# Designing a minibinder for an FHA domain-containing protein

Target, an FHA domain-containing protein from Actinomycetota: MSVTAEDPKHDLTSTINLSSLKALSPHVAAIMDSLSEEERSVLAKLPPGSAMLLVVSGPARGSRFLLNIGSTRIGRSPESDIFLDDVTVSRSHAVVEHSVGSNYLVKDVGSLNGTYVDGVVTNERVLSNGSELHIGKYKLVFFINDKNLFAKP

Starting binder: MKIEVVPFFNLRKNADGSYTVTVQLVVFFEDSGESIIEPPSERMQRIFDAYANEEAGKVSATELSRRLTKYGNELAPEMAEEILEELQ

Co-folded model of the target and the binder:
């Protein structure tokens, strides 16, 4: 007689940490479903461990930005790597930091209006697939090609 | 060998209102599934610079970035051919 109804599936669920659960949330699924086929194809073609930010709301929806190894500066300053030309964005607003083999980390660098991740004002936060950044009036979503980010060789 | 090119653009606004465009090309190798990131050729860089500056002042920087992306996607096959020639 088999008694397998409450087995490994439930155990797998209990071992998923909060970050993994957030990546599988209905919010992330909805964002992924809202992408065009082209946008999904772009994400799949990124080098493993590379990531992008996508502007998901407003008249300039569809802008995409590749995140650097090292620092990616976000702001209204001409020296910014991601130039967001709006008065609601500080000249030096935020930076995304990434070392090879590490997560992507967003840091607010003294902005006037703050940097929000998933609706929470943040000084520093590890980004995961589907993380929403609010910087001034811009809403951007973080996407990473992570098939090798935590992978075995 | 088959490759696909996916362009990404960053804009910097100069004091005179013109833009400097930084271009990064994700080069995807279809056979292996590997990718690398390369700059465009000097010719392609000049083409993107001219496009951005023709549109300067007509649209926001974010909208210009979106338009550059669409234009870059149209030129991606030509950029792929250039890269293949360099890889031979």
């Amino acid at each position: 007689m088999s008694v397998t109804a409450e087995d490994p599936k439930h155990d797998l669920t209990s071992t998923i940490n909060l970050s993994s659960l957030k990546a599988l949330s209905p919010h992330v699924a909805a964002i992924m479903d809202s992408l065009s086929e082209e946008e999904r194809s772009v994400l799949a073609k990124l080098p493993p461990g590379s990531a992008m930010l996508l502007v998901v709301s407003g008249p300039a929806r569809g802008s995409r930005f590749l995140l650097n190894i090292g620092s990616t500066r976000i702001g209204r300053s001409p020296e910014s790597d991601i130039f967001l030309d709006d008065v609601t964005v500080s000249r030096s607003h935020a930076v995304v930091e990434h070392s090879v083999g590490s997560n992507y980390l967003v840091k607010d660098v003294g902005s006037l209006n703050g940097t929000y991740v998933d609706g929470v004002v943040t000084n520093e936060r590890v980004l995961s697939n589907g993380s929403e950044l609010h910087i001034g009036k811009y809403k951007l979503v973080f996407f990473i090609n992570d098939k090798n980010l935590f992978a075995k060789p | 060998m088959k490759i696909e090119v996916v362009p990404f653009f960053n804009l910097r606004k100069n004091a005179d209102g013109s833009y400097t465009v930084t271009v990064q090309l994700v080069v995807f190798f279809e056979d292996s599934g590997e990718s690398i990131i390369e700059p465009p050729s000097e010719r392609m860089q000049r083409i993107f610079d001219a496009y951005a500056n023709e549109e300067a002042g007509k649209v926001s920087a974010t909208e210009l970035s979106r338009r550059l992306t669409k234009y870059g996607n149209e030129l991606a096959p030509e950029m792929a051919e250039e890269i293949l020639e360099e890889l031979q």

All structures and mutation outcomes here are computer predictions, not measurements.

## The binder's strands and second helix

Q: Consider E4L and S35W together in the starting binder. Do they raise, lower or preserve predicted binding?

A: They lower it sharply. Binder E4, on strand 1, forms a salt bridge with target K45, which an uncharged leucine hardly reaches. Binder S35, on strand 3, hydrogen-bonds to the K45 backbone; tryptophan gives up that bond and lies against target P47 and P48. Binder F8 and V26 also lose contact with target L46. Lost polar anchors or added bulk may unseat the sheet, but neither mutation can be blamed alone. The starting design remains the running best.

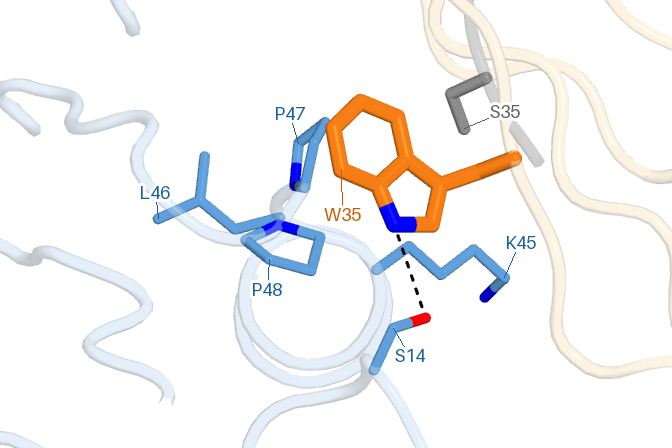
S35W near target K45, L46, P47 and P48, with the old side chain in gray, the new one in orange and target residues in blue. Only one of the repeated predictions is pictured each time, with dashes for its possible hydrogen bonds; some don't hold up in repeat predictions, and the text doesn't count them.

Q: What do F28I and T69E do to predicted binding?

A: They impair it severely. Binder F28, on strand 2, rests against target K45, whereas the smaller isoleucine only grazes it. On helix 2, E69 keeps the threonine's contact with target R64 and adds a salt bridge and a backbone hydrogen bond. Binder Q24 also gains a bond to target N68. However, binder F8 and V26 come away from target L46, and binder S35 loses its bond to target K45. The new polar contacts apparently cannot make up for this loosening, and both mutations are dropped.

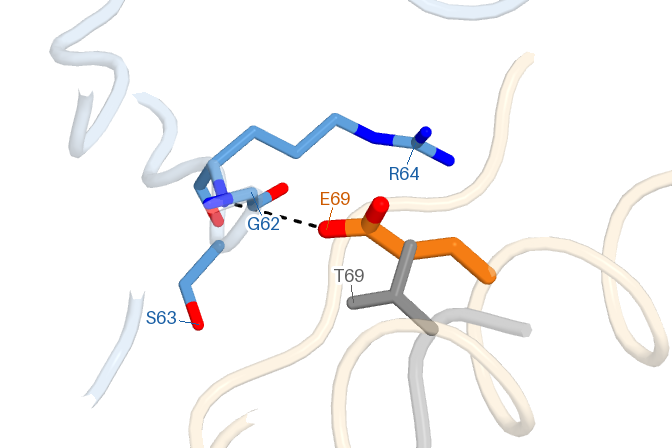
T69E beside target G62, S63 and R64.

Q: Does F8E make this a better or a worse binder in the prediction?

A: A much worse one. Binder F8, on strand 1, nestles among target L46, M52, R64, F65 and L66. Glutamate forms a salt bridge with R64 and still touches L66, but leaves the rest of this largely hydrophobic pocket. Along the strand, binder P7 and N10 lose their hydrogen bonds to target R64 and D81, and binder V6 loses target V42. The ring probably holds the strand in place, a job that a charged side chain does poorly. F8 stays.

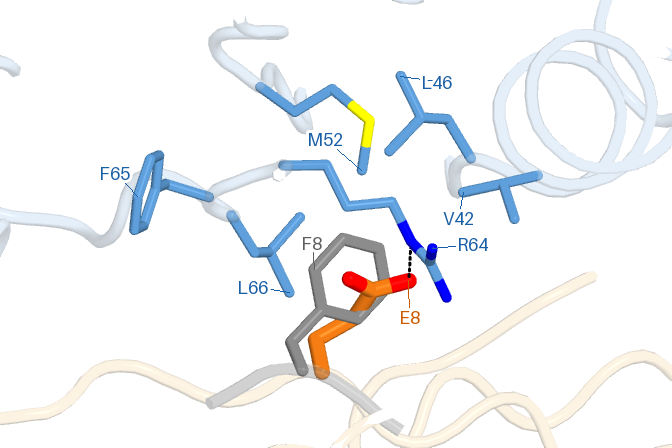
F8E among target V42, L46, M52, R64, F65 and L66.

Q: Would P7D with A61I be a gain or a loss for predicted binding?

A: A large loss. In the running best, binder P7 on strand 1 makes a backbone hydrogen bond to target R64, and binder A61 on helix 2 sits against target F83. The variant cannot be placed reliably on the target, so there are no new contacts to interpret. Removing proline may loosen the backbone, or isoleucine may crowd F83, but these are guesses. Neither mutation is kept.

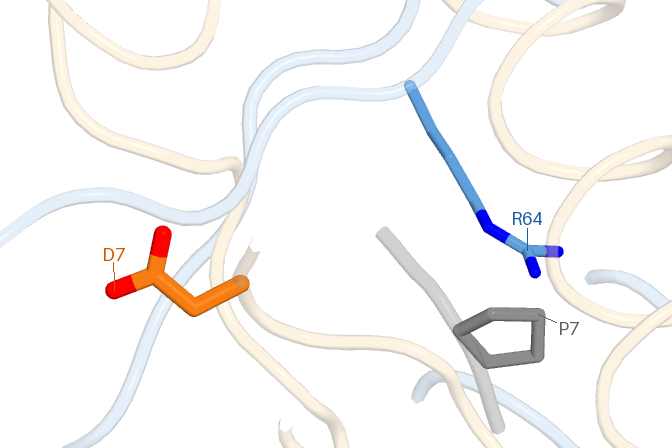
P7D near target R64, with the variant laid onto the earlier design's pose.

## Around target F83 and Y138

Q: How does L11M affect the computed favourability of binding?

A: It is essentially unaffected. Binder L11, on strand 1, only brushes target S80 and F83. Methionine does the same and also skims target P78. Exchanging similarly sized hydrophobic side chains plausibly matters little where contact is so light. The running best keeps L11.

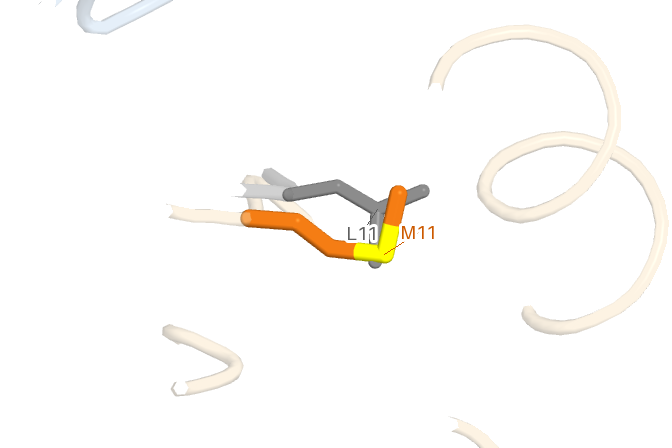
L11M, with no target residue close enough to be drawn.

Q: Is T62V a predicted upgrade?

A: Yes, an upgrade. Binder T62, on helix 2, lies against target A60 and Y138 and hydrogen-bonds to Y138. Valine has nearly the same shape, with a methyl in place of the hydroxyl. It gives up the bond, keeps both packing partners and adds target L84. Farther away, binder E4 stops packing against target K45. The site appears to value a nonpolar surface above the hydrogen bond, perhaps because a hydroxyl is costly to bury. T62V is carried forward into the new running best.

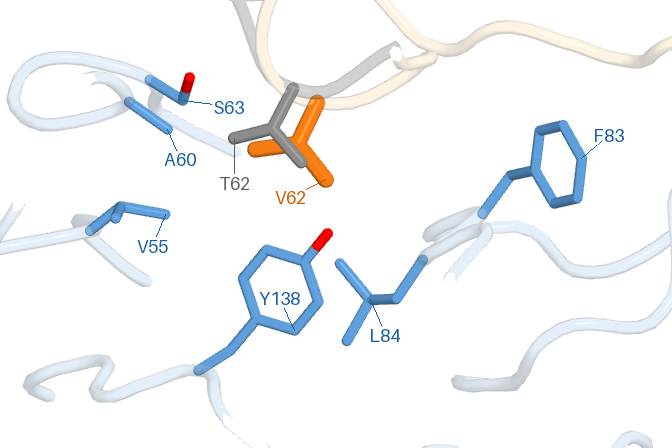
T62V among target V55, A60, S63, F83, L84 and Y138.

## Along target V42, R64 and F65

Q: Consider V6F and S65N. Do they raise, lower or preserve predicted binding?

A: They raise it. On strand 1, binder V6 touches only target V42, while phenylalanine spreads across S41, V42 and K45 of the target helix. On helix 2, binder S65 contacts target F65; the longer asparagine keeps that contact, reaches target S63 and hydrogen-bonds to the backbone of target R64. Binder F8 gains target V42, and binder N73 packs against target E38 while losing its bond to R64. Wider coverage and the new backbone bond could each contribute. Both mutations join T62V in the running best.

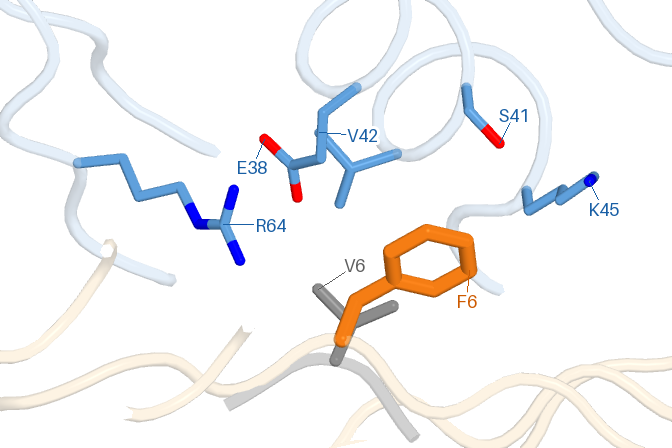
V6F beside target E38, S41, V42, K45 and R64.

Q: What does F8I do to predicted binding?

A: It impairs it. Isoleucine retains target M52, R64, F65 and L66 but falls short of V42 and L46, which the phenylalanine reaches. Binder V26 also loses target P47. Taken with F8E, this suggests that the pocket needs both a hydrophobic side chain and one large enough to span it. F8 is retained.

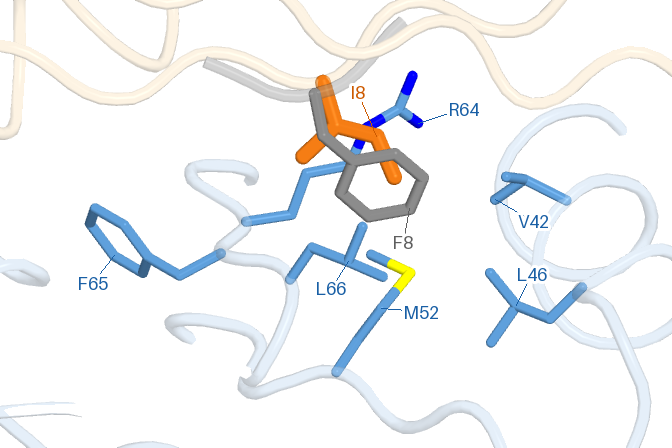
F8I among target V42, L46, M52, R64, F65 and L66.

Q: Do F6I and K13Q give a better or a worse predicted binder?

A: Neither; it stays comparable. Isoleucine at binder position 6 keeps target V42 and K45 but lets go of S41. Farther along strand 1, Q13 leans on target F83 as the lysine does, so the positive charge seems dispensable. Binder N73 trades packing on target E38 for a bond to R64. Unless the mutations offset each other, position 6 does not need an aromatic ring. The running best is unchanged.

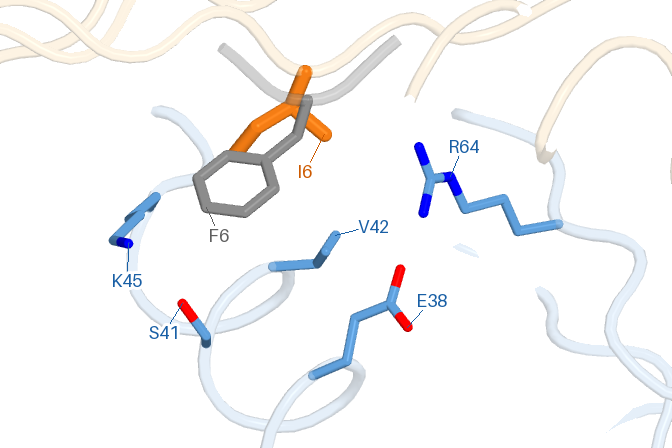
F6I beside target E38, S41, V42, K45 and R64.

Q: Would F9L be a gain or a loss for predicted binding?

A: A large loss. Binder F9, on strand 1, makes only glancing contact with target R64 and F65, and leucine still grazes R64. That small difference does not explain the result. Elsewhere, binder N73 gains a bond to target R64, but binder Y19 loses target F83, binder A61 loses its backbone bond to target D85, and binder N65 loses target S63. The ring may support the binder's own fold, positioning these residues indirectly. F9 stays.

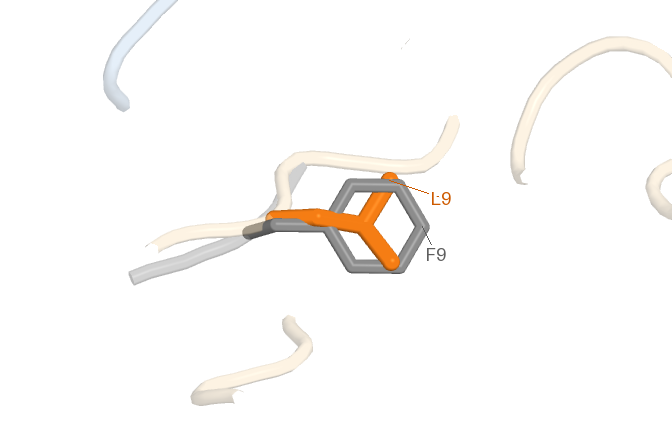
F9L, with no target residue close enough to be drawn.

## Near target P47 and the loop around E79

Q: How do E4Q and I37V affect the computed favourability of binding?

A: It is about the same. Glutamine at binder position 4 replaces the salt bridge to target K45 with a hydrogen bond and packing, so a neutral polar partner may be enough. On strand 3, shortening I37 to valine exchanges contact with target P47 for contact with target L66. Binder Q24 gains a bond to target N68. Each mutation substitutes a similar interaction, which may explain the even result. Neither is adopted.

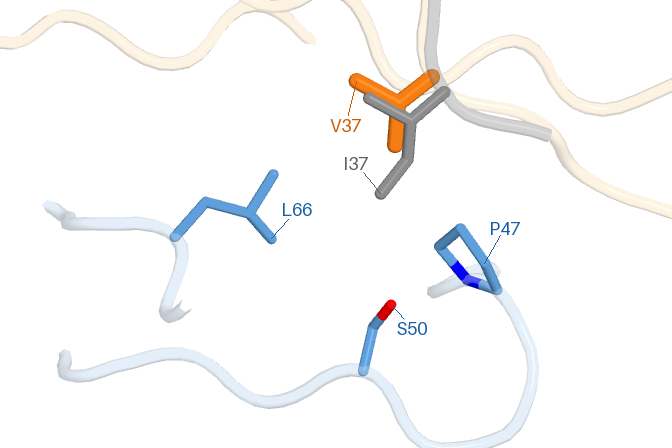
I37V near target P47, S50 and L66.

Q: Is L11Y with E63W a predicted upgrade?

A: No, a downgrade. Binder L11 on strand 1 and E63 on helix 2 both lie at the fringe of the interface. The larger Y11 presses against target F83, and W63 against target A60. Binder V62 gains target P59, and binder R66 shifts its backbone bonding from target S63 to R61. Meanwhile, binder K13 loses F83 and binder A61 loses its bond to target D85. One or both rings may displace useful neighbours, and the pair is dropped.

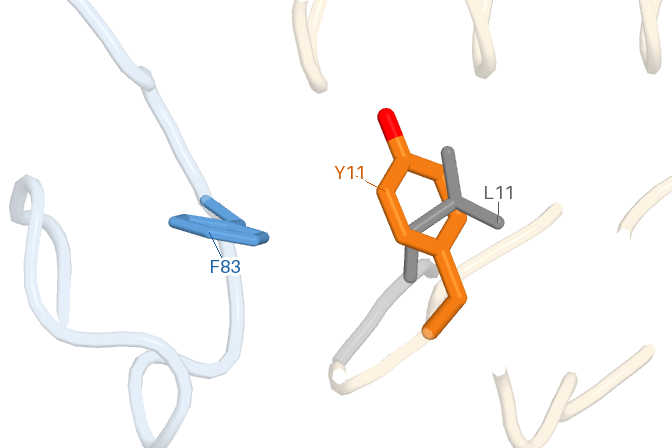
L11Y beside target F83.

Q: Consider F28E and I37T. Do they raise, lower or preserve predicted binding?

A: They lower it. Binder E28 still lies against target K45 but forms no salt bridge, despite the opposite charges. Binder T37 loses the isoleucine's packing on target P47 and only skims P47 and L66. Binder F8 and V26 again lose target L46. Since the similarly shaped valine is tolerated at position 37, added polarity may be the problem, although losing the F28 ring could equally account for it. The running best stands.

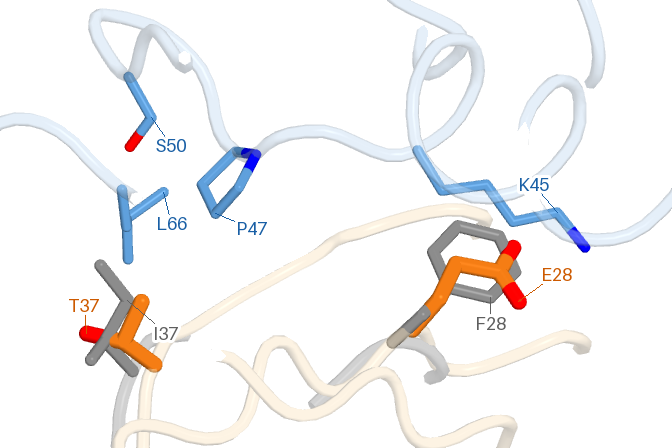
I37T and F28E near target K45, P47, S50 and L66.

Q: What does R12E do to predicted binding?

A: It leaves it roughly unchanged. Binder R12, on strand 1, sits near the similarly charged target R73. Glutamate removes that pairing but makes no salt bridge, instead lying against target E79, which is also negative. Either the charge effects cancel or this spot matters little. R12 remains.

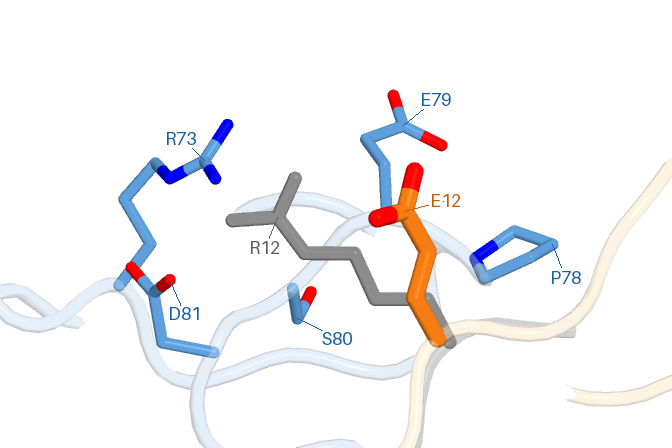
R12E near target R73, P78, E79, S80 and D81.

Q: Do R12A and Y19F make a better or a worse binder in the prediction?

A: Neither; it remains comparable. Alanine at binder position 12 also removes the positive charge near target R73 and just brushes target P78. Together with R12E, this suggests that the side chain here contributes little. On strand 2, binder F19 contacts target F83 as the tyrosine does, so the hydroxyl appears unnecessary. Neither mutation is carried forward.

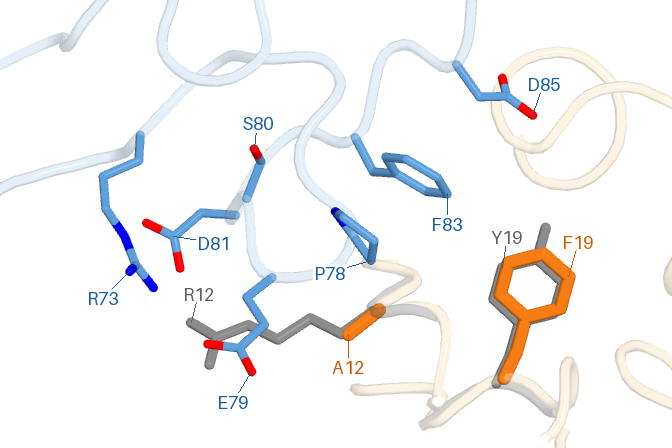
R12A and Y19F near target R73, P78, E79, S80, D81, F83 and D85.

## The interface as a whole

The best design overall carries V6F, T62V and S65N. It is predicted to bind far better than the starting design, with a confidently modelled interface.

Final binder: MKIEVFPFFNLRKNADGSYTVTVQLVVFFEDSGESIIEPPSERMQRIFDAYANEEAGKVSAVELNRRLTKYGNELAPEMAEEILEELQ

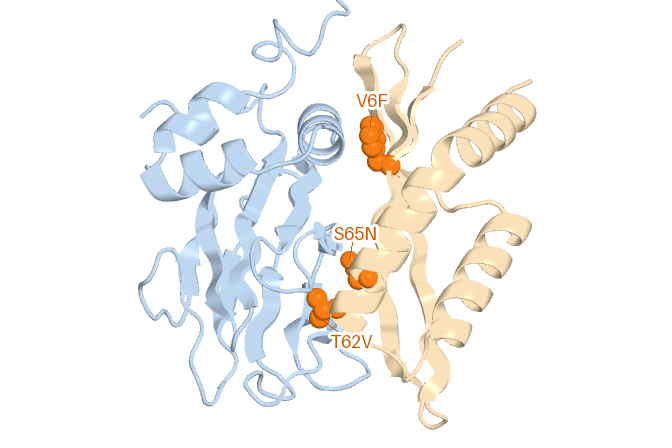
The final complex, with the target in pale blue, the binder in pale orange and the side chains that differ from the start as orange spheres.

The predictions favor a large hydrophobic ring at binder position 8, spanning the pocket around target V42, L46, M52 and F65. They also favor keeping binder F9, probably as internal support, and a small nonpolar valine at position 62 against target A60, L84 and Y138. Phenylalanine at position 6, on the target helix, and asparagine at position 65, bonding to the target R64 backbone, are favored as a pair, though isoleucine seems adequate at 6.

Evidence from paired mutations is less certain, but supports keeping binder P7, F28, S35 and A61, a polar partner for target K45 at position 4, and a nonpolar side chain at 37. Binder positions 12, 13 and 19 tolerate the substitutions tried, and position 11 accepts methionine.

The predictions disfavor shrinking F8 or F9, adding bulky rings at 11 and 63 together, and trading hydrophobic packing for salt bridges to target R64. Variants that lose contact with target L46 consistently fare worse, so that patch is worth keeping covered.